Our target was a PIN domain-containing protein from Candidatus Roizmanbacteria, or possibly one domain of it. Its site was a mostly helical surface, with hydrophobic side chains lying among charged ones.

Here is the target sequence: MKNTKKKIVVDSSVAVKWINSLDEDYLDKADKLIKDVQNSNIDLIMPELAKYEIGNALLNKQLSLEQLQTTLEDFYTLPISYFSEDKELSLSTAELAQKYQITYYDASFIALAAKLKASLITDNPKHQKKSIKEIEVFLLKDYR

And here is the 64-residue minibinder we started from: MTNEEFFRELVREGKTEEEMRRLFRERDGAKRFVKFRKDEDGRLYYAAFLRDPDDEFTFIRVDV

This is the structural model for those sequences.
Amino acid sequence: MKNTKKKIVVDSSVAVKWINSLDEDYLDKADKLIKDVQNSNIDLIMPELAKYEIGNALLNKQLSLEQLQTTLEDFYTLPISYFSEDKELSLSTAELAQKYQITYYDASFIALAAKLKASLITDNPKHQKKSIKEIEVFLLKDYR
Amino acid sequence: MTNEEFFRELVREGKTEEEMRRLFRERDGAKRFVKFRKDEDGRLYYAAFLRDPDDEFTFIRVDV
């Protein structure tokens, strides 16, 4: 039987859990995603935009330069596959952004998931509540 | 000694996250980080996120 991996897109609310401290919720769920990548059960995916989101979020944490650079190195250790935007994906993103009245940035995660036939996992209940029809959206706390 | 055996020994010795990062780097220069975690049941564990020099990824959980 061919090994068909499940594809999961995560947003930045999930991704920060791998590089943040002990006081984050659902760290075991986030780490389960990583274990499942290691076990070849899933492909873990983000759009390239996520790199900029993470970099900017870390700037706001009052880290020294050394701490900031170390944390970025840690983030790039993670087994995440990154996808660049192209014209087709951009047009789909724009359609979804208008359809659901969300930012282009938020829609890019949904459009990528739709293109790849992936689900989206978020730790932001507002994203799960949007009732997106093109993909399944799950909360991190419910990951199994 | 494997990276998993090495990591378990460091946990047994009570090394901190910073010490483990340094000791992994000294061992073979590969990129590694460790986080102290708590699961939903309140159990404490260490999680190691490891890249070998050939860029192969490994995740290891050691319960405390």

The structures and the effects on binding all came from prediction, and none was measured in a laboratory.

The binder presented a three-stranded sheet to the target. Its Phe33, Phe49, Phe57 and Phe59 covered a patch including target Trp18, Ile34, Leu78 and Pro79, while its Arg21 and Arg37 formed salt bridges with target Asp74 and Asp31. Each mutant was made from the best design so far, the parent, and compared with it.

We began with R37K+K38R+E40L, which the calculation strongly disfavored. In the parent's first strand, Arg37 had paired with target Asp31, rested against Leu27 and hydrogen-bonded to the Lys17 backbone. Binder Lys38 had only grazed the target, and the loop residue Glu40 had sat near target Asp28. Removing that like-charge pairing might have seemed helpful, but the mutant could not be placed reliably, and no single mutation could be blamed.

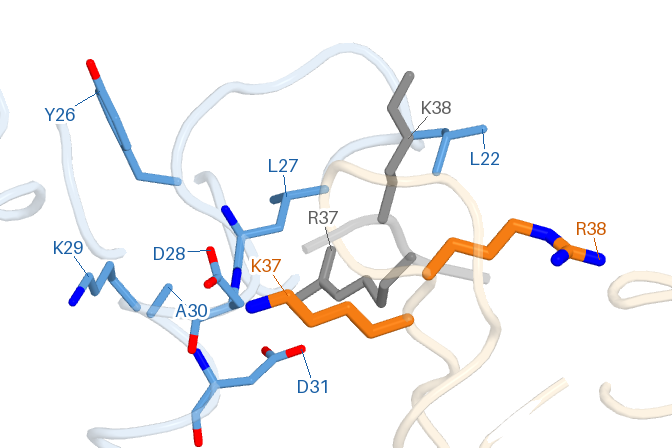
R37K and K38R are overlaid on the parent's pose, with old side chains gray, new ones orange and target residues, including Leu22, Leu27 and Asp31, blue. Each close-up shows one of several predicted models, with close polar atoms joined by dashes; only those that persist from model to model count as bonds in the text.

With K31R, the modelled interaction was essentially unchanged, and the parent stayed. This first-strand lysine had brushed target Thr77, and arginine brushed Glu73 as well, keeping a positive charge at the fringe of the site.

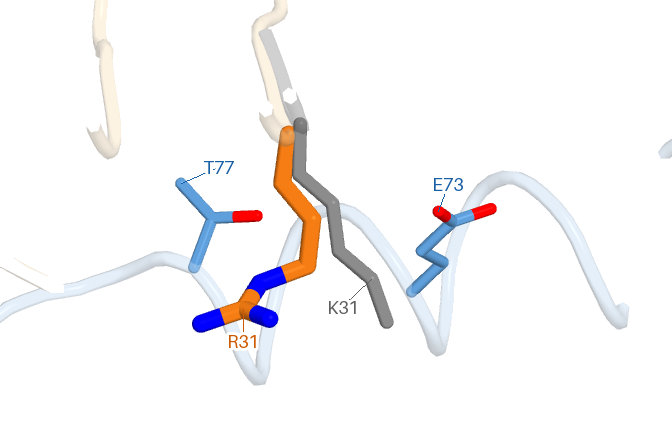
K31R is shown beside target Glu73 and Thr77.

R37M+A47N+F59L made the modelled interaction much weaker, leaving no trustworthy pose. Methionine could not supply binder Arg37's salt bridge. Binder Ala47, on the second strand, had lightly touched target Asp31, and Phe59, on the third, had lain against target Asp31, Ile34 and Lys35. Any of these changes could have mattered.

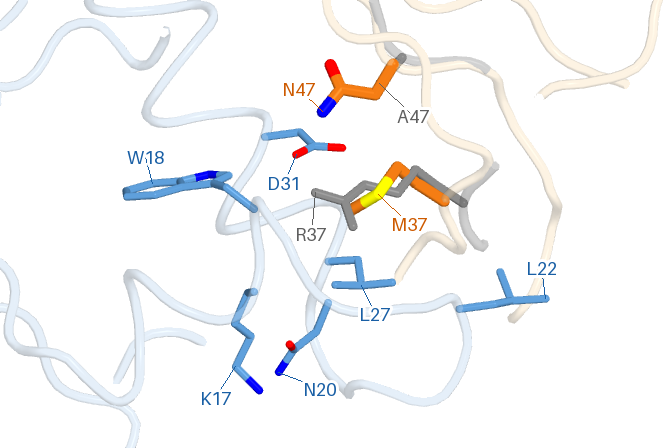
R37M and A47N are overlaid on the parent's pose near target Lys17, Leu27 and Asp31.

F59S alone was heavily disfavored by the calculation. Besides packing along the target helix, binder Phe59 had made a backbone hydrogen bond to target Gln38. Serine could in principle keep such a bond, so the lack of a credible complex pointed to the loss of the large hydrophobic ring.

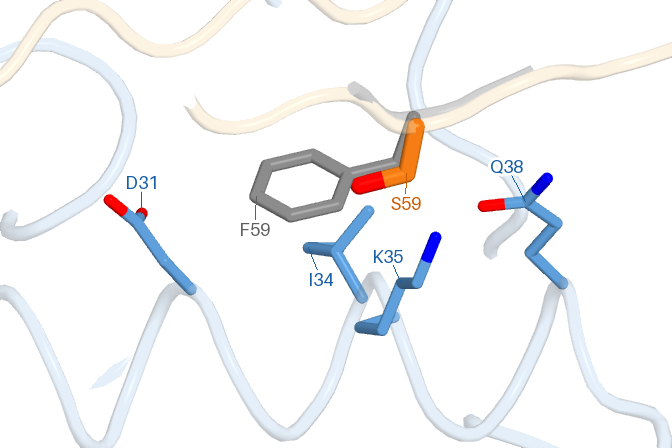
F59S is shown with target Asp31, Ile34, Lys35 and Gln38.

For F49N, the modelled interaction became far weaker. From the second strand, binder Phe49 had nestled against target Trp18, Ile34 and Leu78. A small polar amide was presumably a poor partner for that greasy cluster, and no dependable binding mode emerged.

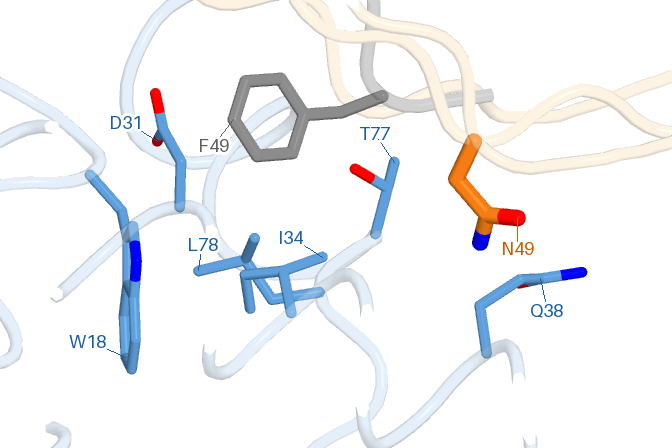
F49N is shown facing target Trp18, Ile34 and Leu78.

Next came R37F+E40Y+R51N, which the calculation disfavored by a wide margin. It removed binder Arg37's charge, put a ring in the loop near target Asp28, and replaced binder Arg51, which had reached from the second strand to hydrogen-bond with the backbone of target Thr77 and Leu78. The mutant's placement was too uncertain to reveal new contacts.

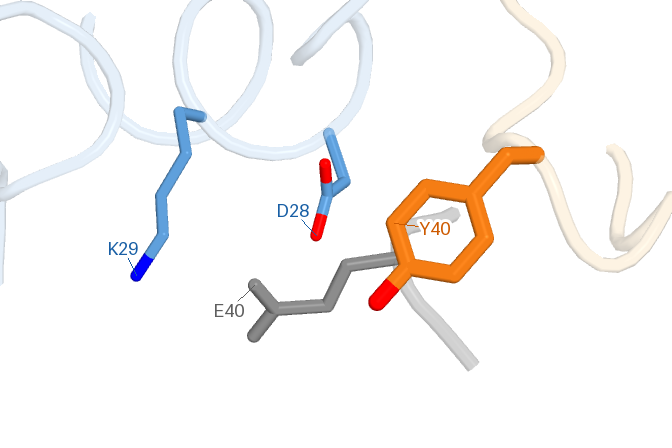
E40Y is overlaid on the parent's pose beside target Asp28 and Lys29.

D39E+Y45I+A47V weakened the modelled interaction. Binder Asp39 had leaned on target Asp28, and binder Tyr45 had hydrogen-bonded to that residue's backbone and to target Asp31. Neither replacement held a steady contact, while valine, like alanine, just skimmed Asp31. Elsewhere, binder Arg61 gained a salt bridge to Asp31, but Arg37 lost its bond to target Lys17. The new bridge apparently did not cover the losses.

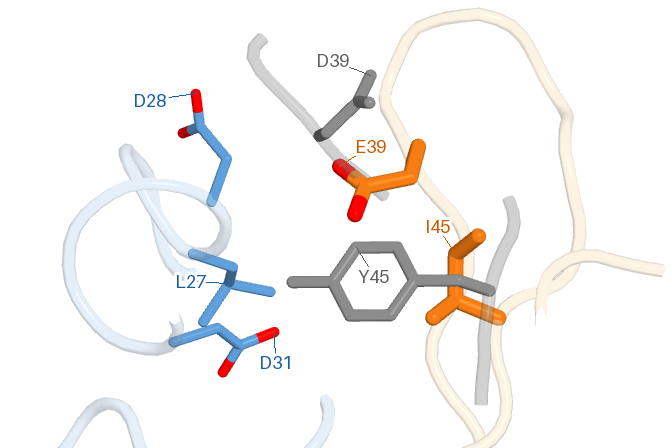
Y45I and D39E are shown with target Leu27, Asp28 and Asp31.

R51L was favored by the calculation, and this mutant became the parent. Leucine gave up arginine's hydrogen bonds to the backbone of target Thr77 and Leu78 but still lay against Thr77, and binder Arg21 picked up contact with target Thr70. Hydrogen bonds at a surface compete with water, so perhaps these had been worth less than a compact nonpolar side chain.

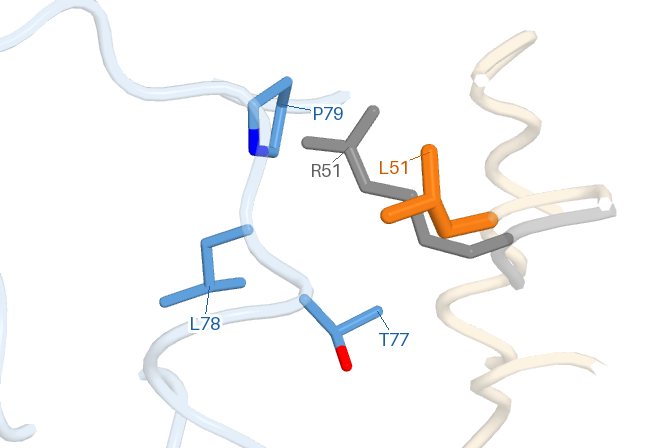
R51L is shown beside target Thr77, Leu78 and Pro79.

With R37Y+E40Y+F59A, the modelled interaction weakened sharply, and no reliable pose remained. Tyrosine could not reproduce the salt bridge of binder Arg37, which in this parent also bonded to the backbone of target Asn20. Binder Glu40 again lost its charge, and alanine removed the Phe59 ring, a loss that might have sufficed, judging from F59S.

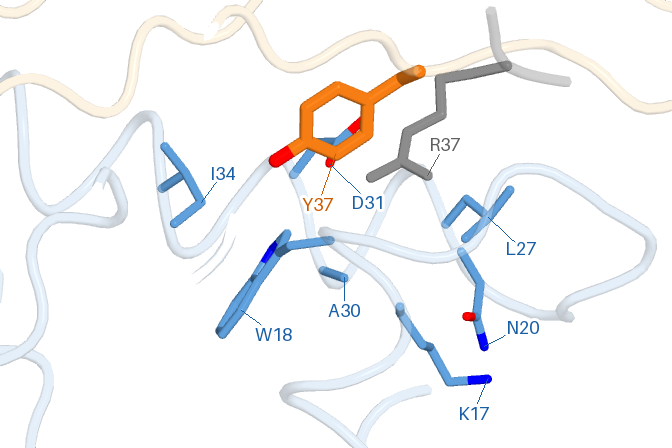
R37Y is overlaid on the parent's pose among target Lys17, Asn20, Leu27 and Asp31.

N3L+K35Q+F57L was strongly disfavored by the calculation. Asn3, in the binder's first helix, had made no lasting contact. Binder Lys35, however, had touched target Ile19 and hydrogen-bonded to its backbone, and binder Phe57 had covered target Ile34 and Pro79. Those two positions were the likelier culprits, though the mutant gave no convincing complex to inspect.

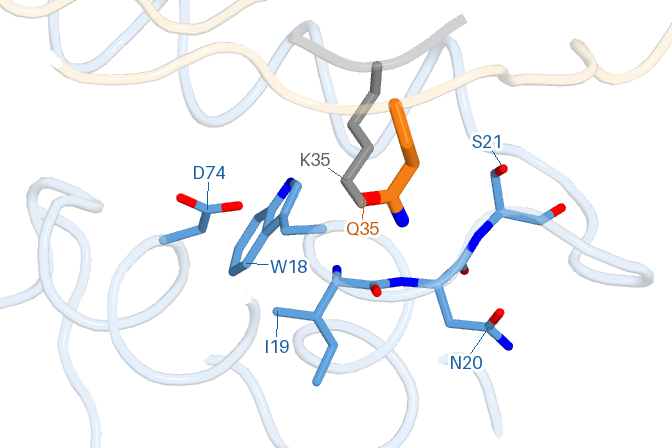
K35Q is shown near target Trp18, Ile19 and Asp74.

After R21F, the modelled interaction was weaker. From the binder's second helix, arginine had contacted target Thr70 and paired with Asp74, whereas phenylalanine found no stable partner. Binder Lys31 and Arg37 gained packing against target Thr77 and Asp31, but that seemingly could not replace the charge pair.

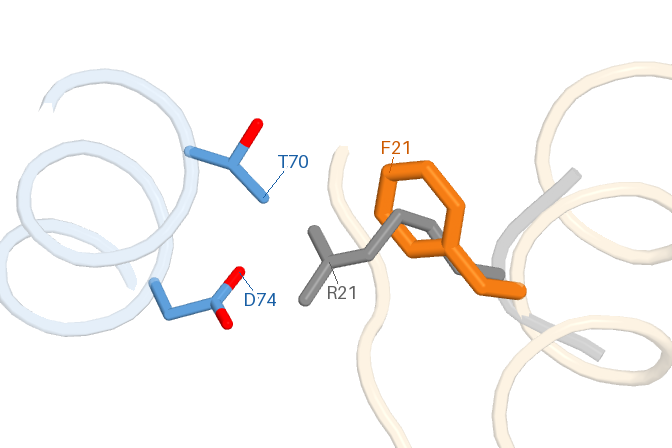
R21F is shown with target Thr70 and Asp74.

R12A+K31R+R32A was strongly favored by the calculation and was carried forward as the parent. Binder positions 12, in the first helix, and 32, in the first strand, had no steady target contact before or after. Binder Arg31 only grazed target Glu73 and Thr77, and binder Arg21 lost its contact with target Thr70. The contacts did not explain the gain.

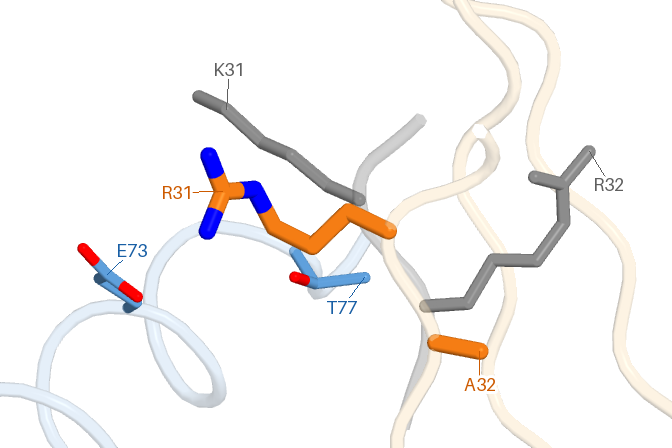
K31R and R32A are shown near target Glu73 and Thr77.

With R37M+D39P+F49M, the modelled interaction got much weaker, and the binder's position became uncertain. The mutant gave up both the charge paired with target Asp31 and the ring facing target Trp18, Ile34 and Leu78. Proline, replacing the aspartate beside target Asp28, lacks a backbone hydrogen-bond donor and might also have disturbed the first strand.

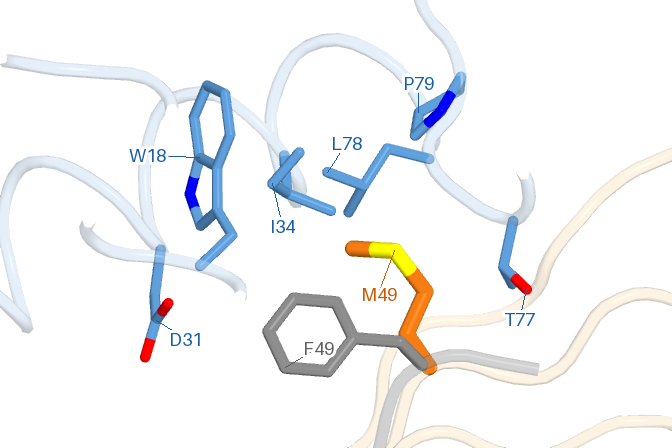
F49M is overlaid on the parent's pose next to target Trp18, Ile34 and Leu78.

The reversion R31K left the modelled interaction about the same, so the parent kept Arg31. Lysine lost the faint touch on target Glu73 and retained the one on Thr77. This suggested that the gain from R12A+K31R+R32A had come from R12A, R32A or both, perhaps through the binder's overall charge or fold.

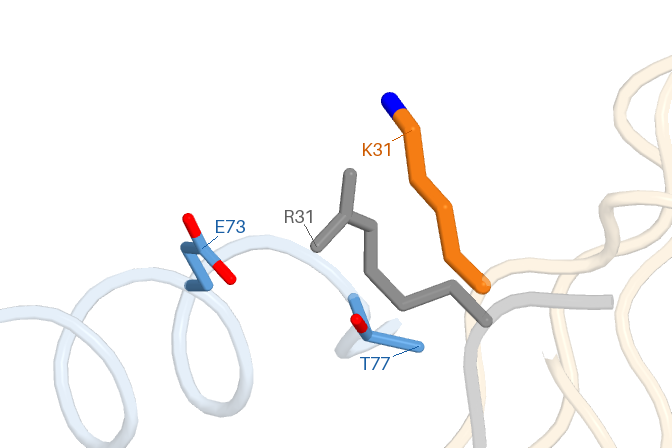
R31K is shown beside target Glu73 and Thr77.

R31N+F49V+F57Y was heavily disfavored by the calculation. Asparagine still skimmed target Thr77, but valine reached only Ile34, losing Trp18 and Leu78, and tyrosine traded Ile34 for Leu78 while staying on Pro79. Binder Lys35 gained a salt bridge to target Asp74, and binder Arg37 a hydrogen bond to the target Trp18 backbone. Thinner coverage of the hydrophobic patch probably outweighed both.

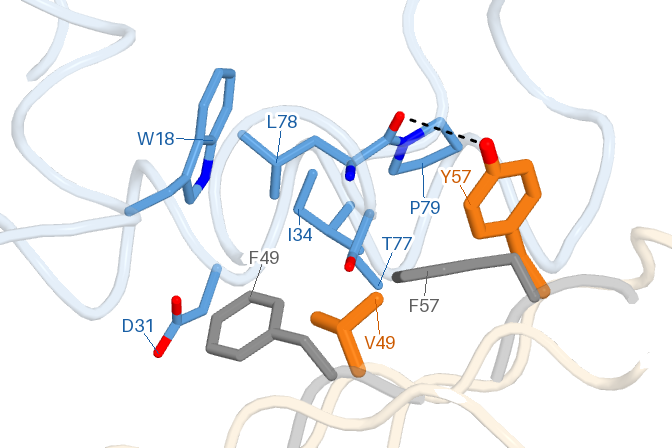
F57Y and F49V are shown with target Trp18, Ile34, Leu78 and Pro79.

D39E+A47K+F49Y greatly weakened the modelled interaction. Glutamate lost touch with target Asp28, lysine formed a salt bridge with target Asp31, and tyrosine kept the ring's packing while also hydrogen-bonding to Asp31. Meanwhile, binder Arg37 lost its links to target Asp31 and Lys17, and binder Tyr45 its bond to the target Asp28 backbone. The newcomers may have competed for Asp31 and displaced a better arrangement.

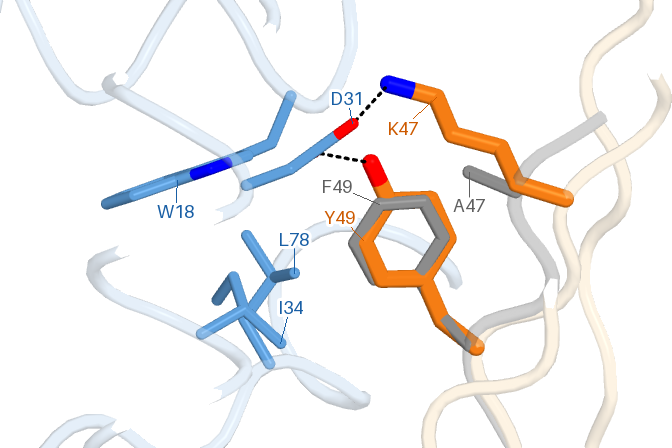
F49Y and A47K are shown with target Trp18, Asp31, Ile34 and Leu78.

The best design overall carried R12A+K31R+R32A+R51L. The calculation strongly favored it over the start, and its interface was predicted with confidence.

Here is its sequence: MTNEEFFRELVAEGKTEEEMRRLFRERDGARAFVKFRKDEDGRLYYAAFLLDPDDEFTFIRVDV

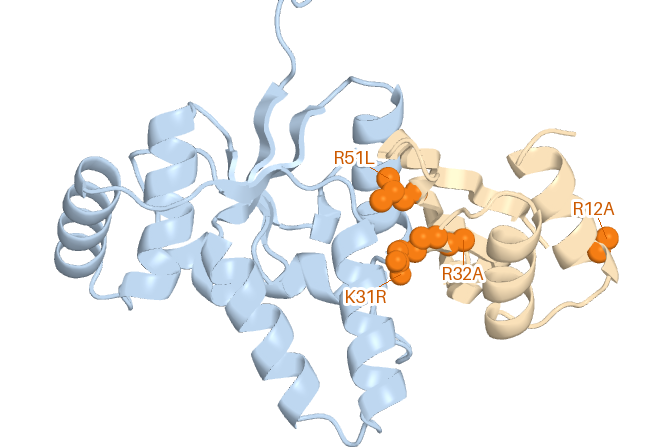
The whole final complex is shown with the target pale blue, the binder pale orange and the side chains that differ from the start as orange spheres.

So what did this target want from a binder? The predictions favored a sheet with phenylalanines at binder positions 33, 49, 57 and 59, covering the patch around target Trp18, Ile34, Leu78 and Pro79. The evidence was clearest at 49 and 59, where single small polar replacements were very costly; position 33 was never varied. At the patch's edge, leucine was preferred to arginine at binder position 51.

Around that core, the predictions favored binder Arg21 opposite target Asp74. The best design also kept binder Arg37 and Tyr45 on target Asp31, and binder Lys35 on target Ile19, though these were only changed in combinations. Binder position 31 accepted lysine or arginine, and alanines at 12 and 32 were favored together despite making no steady contact. The changes to avoid, by these predictions, were shrinking the central rings, removing the salt-bridging arginines, and crowding target Asp31 with extra partners.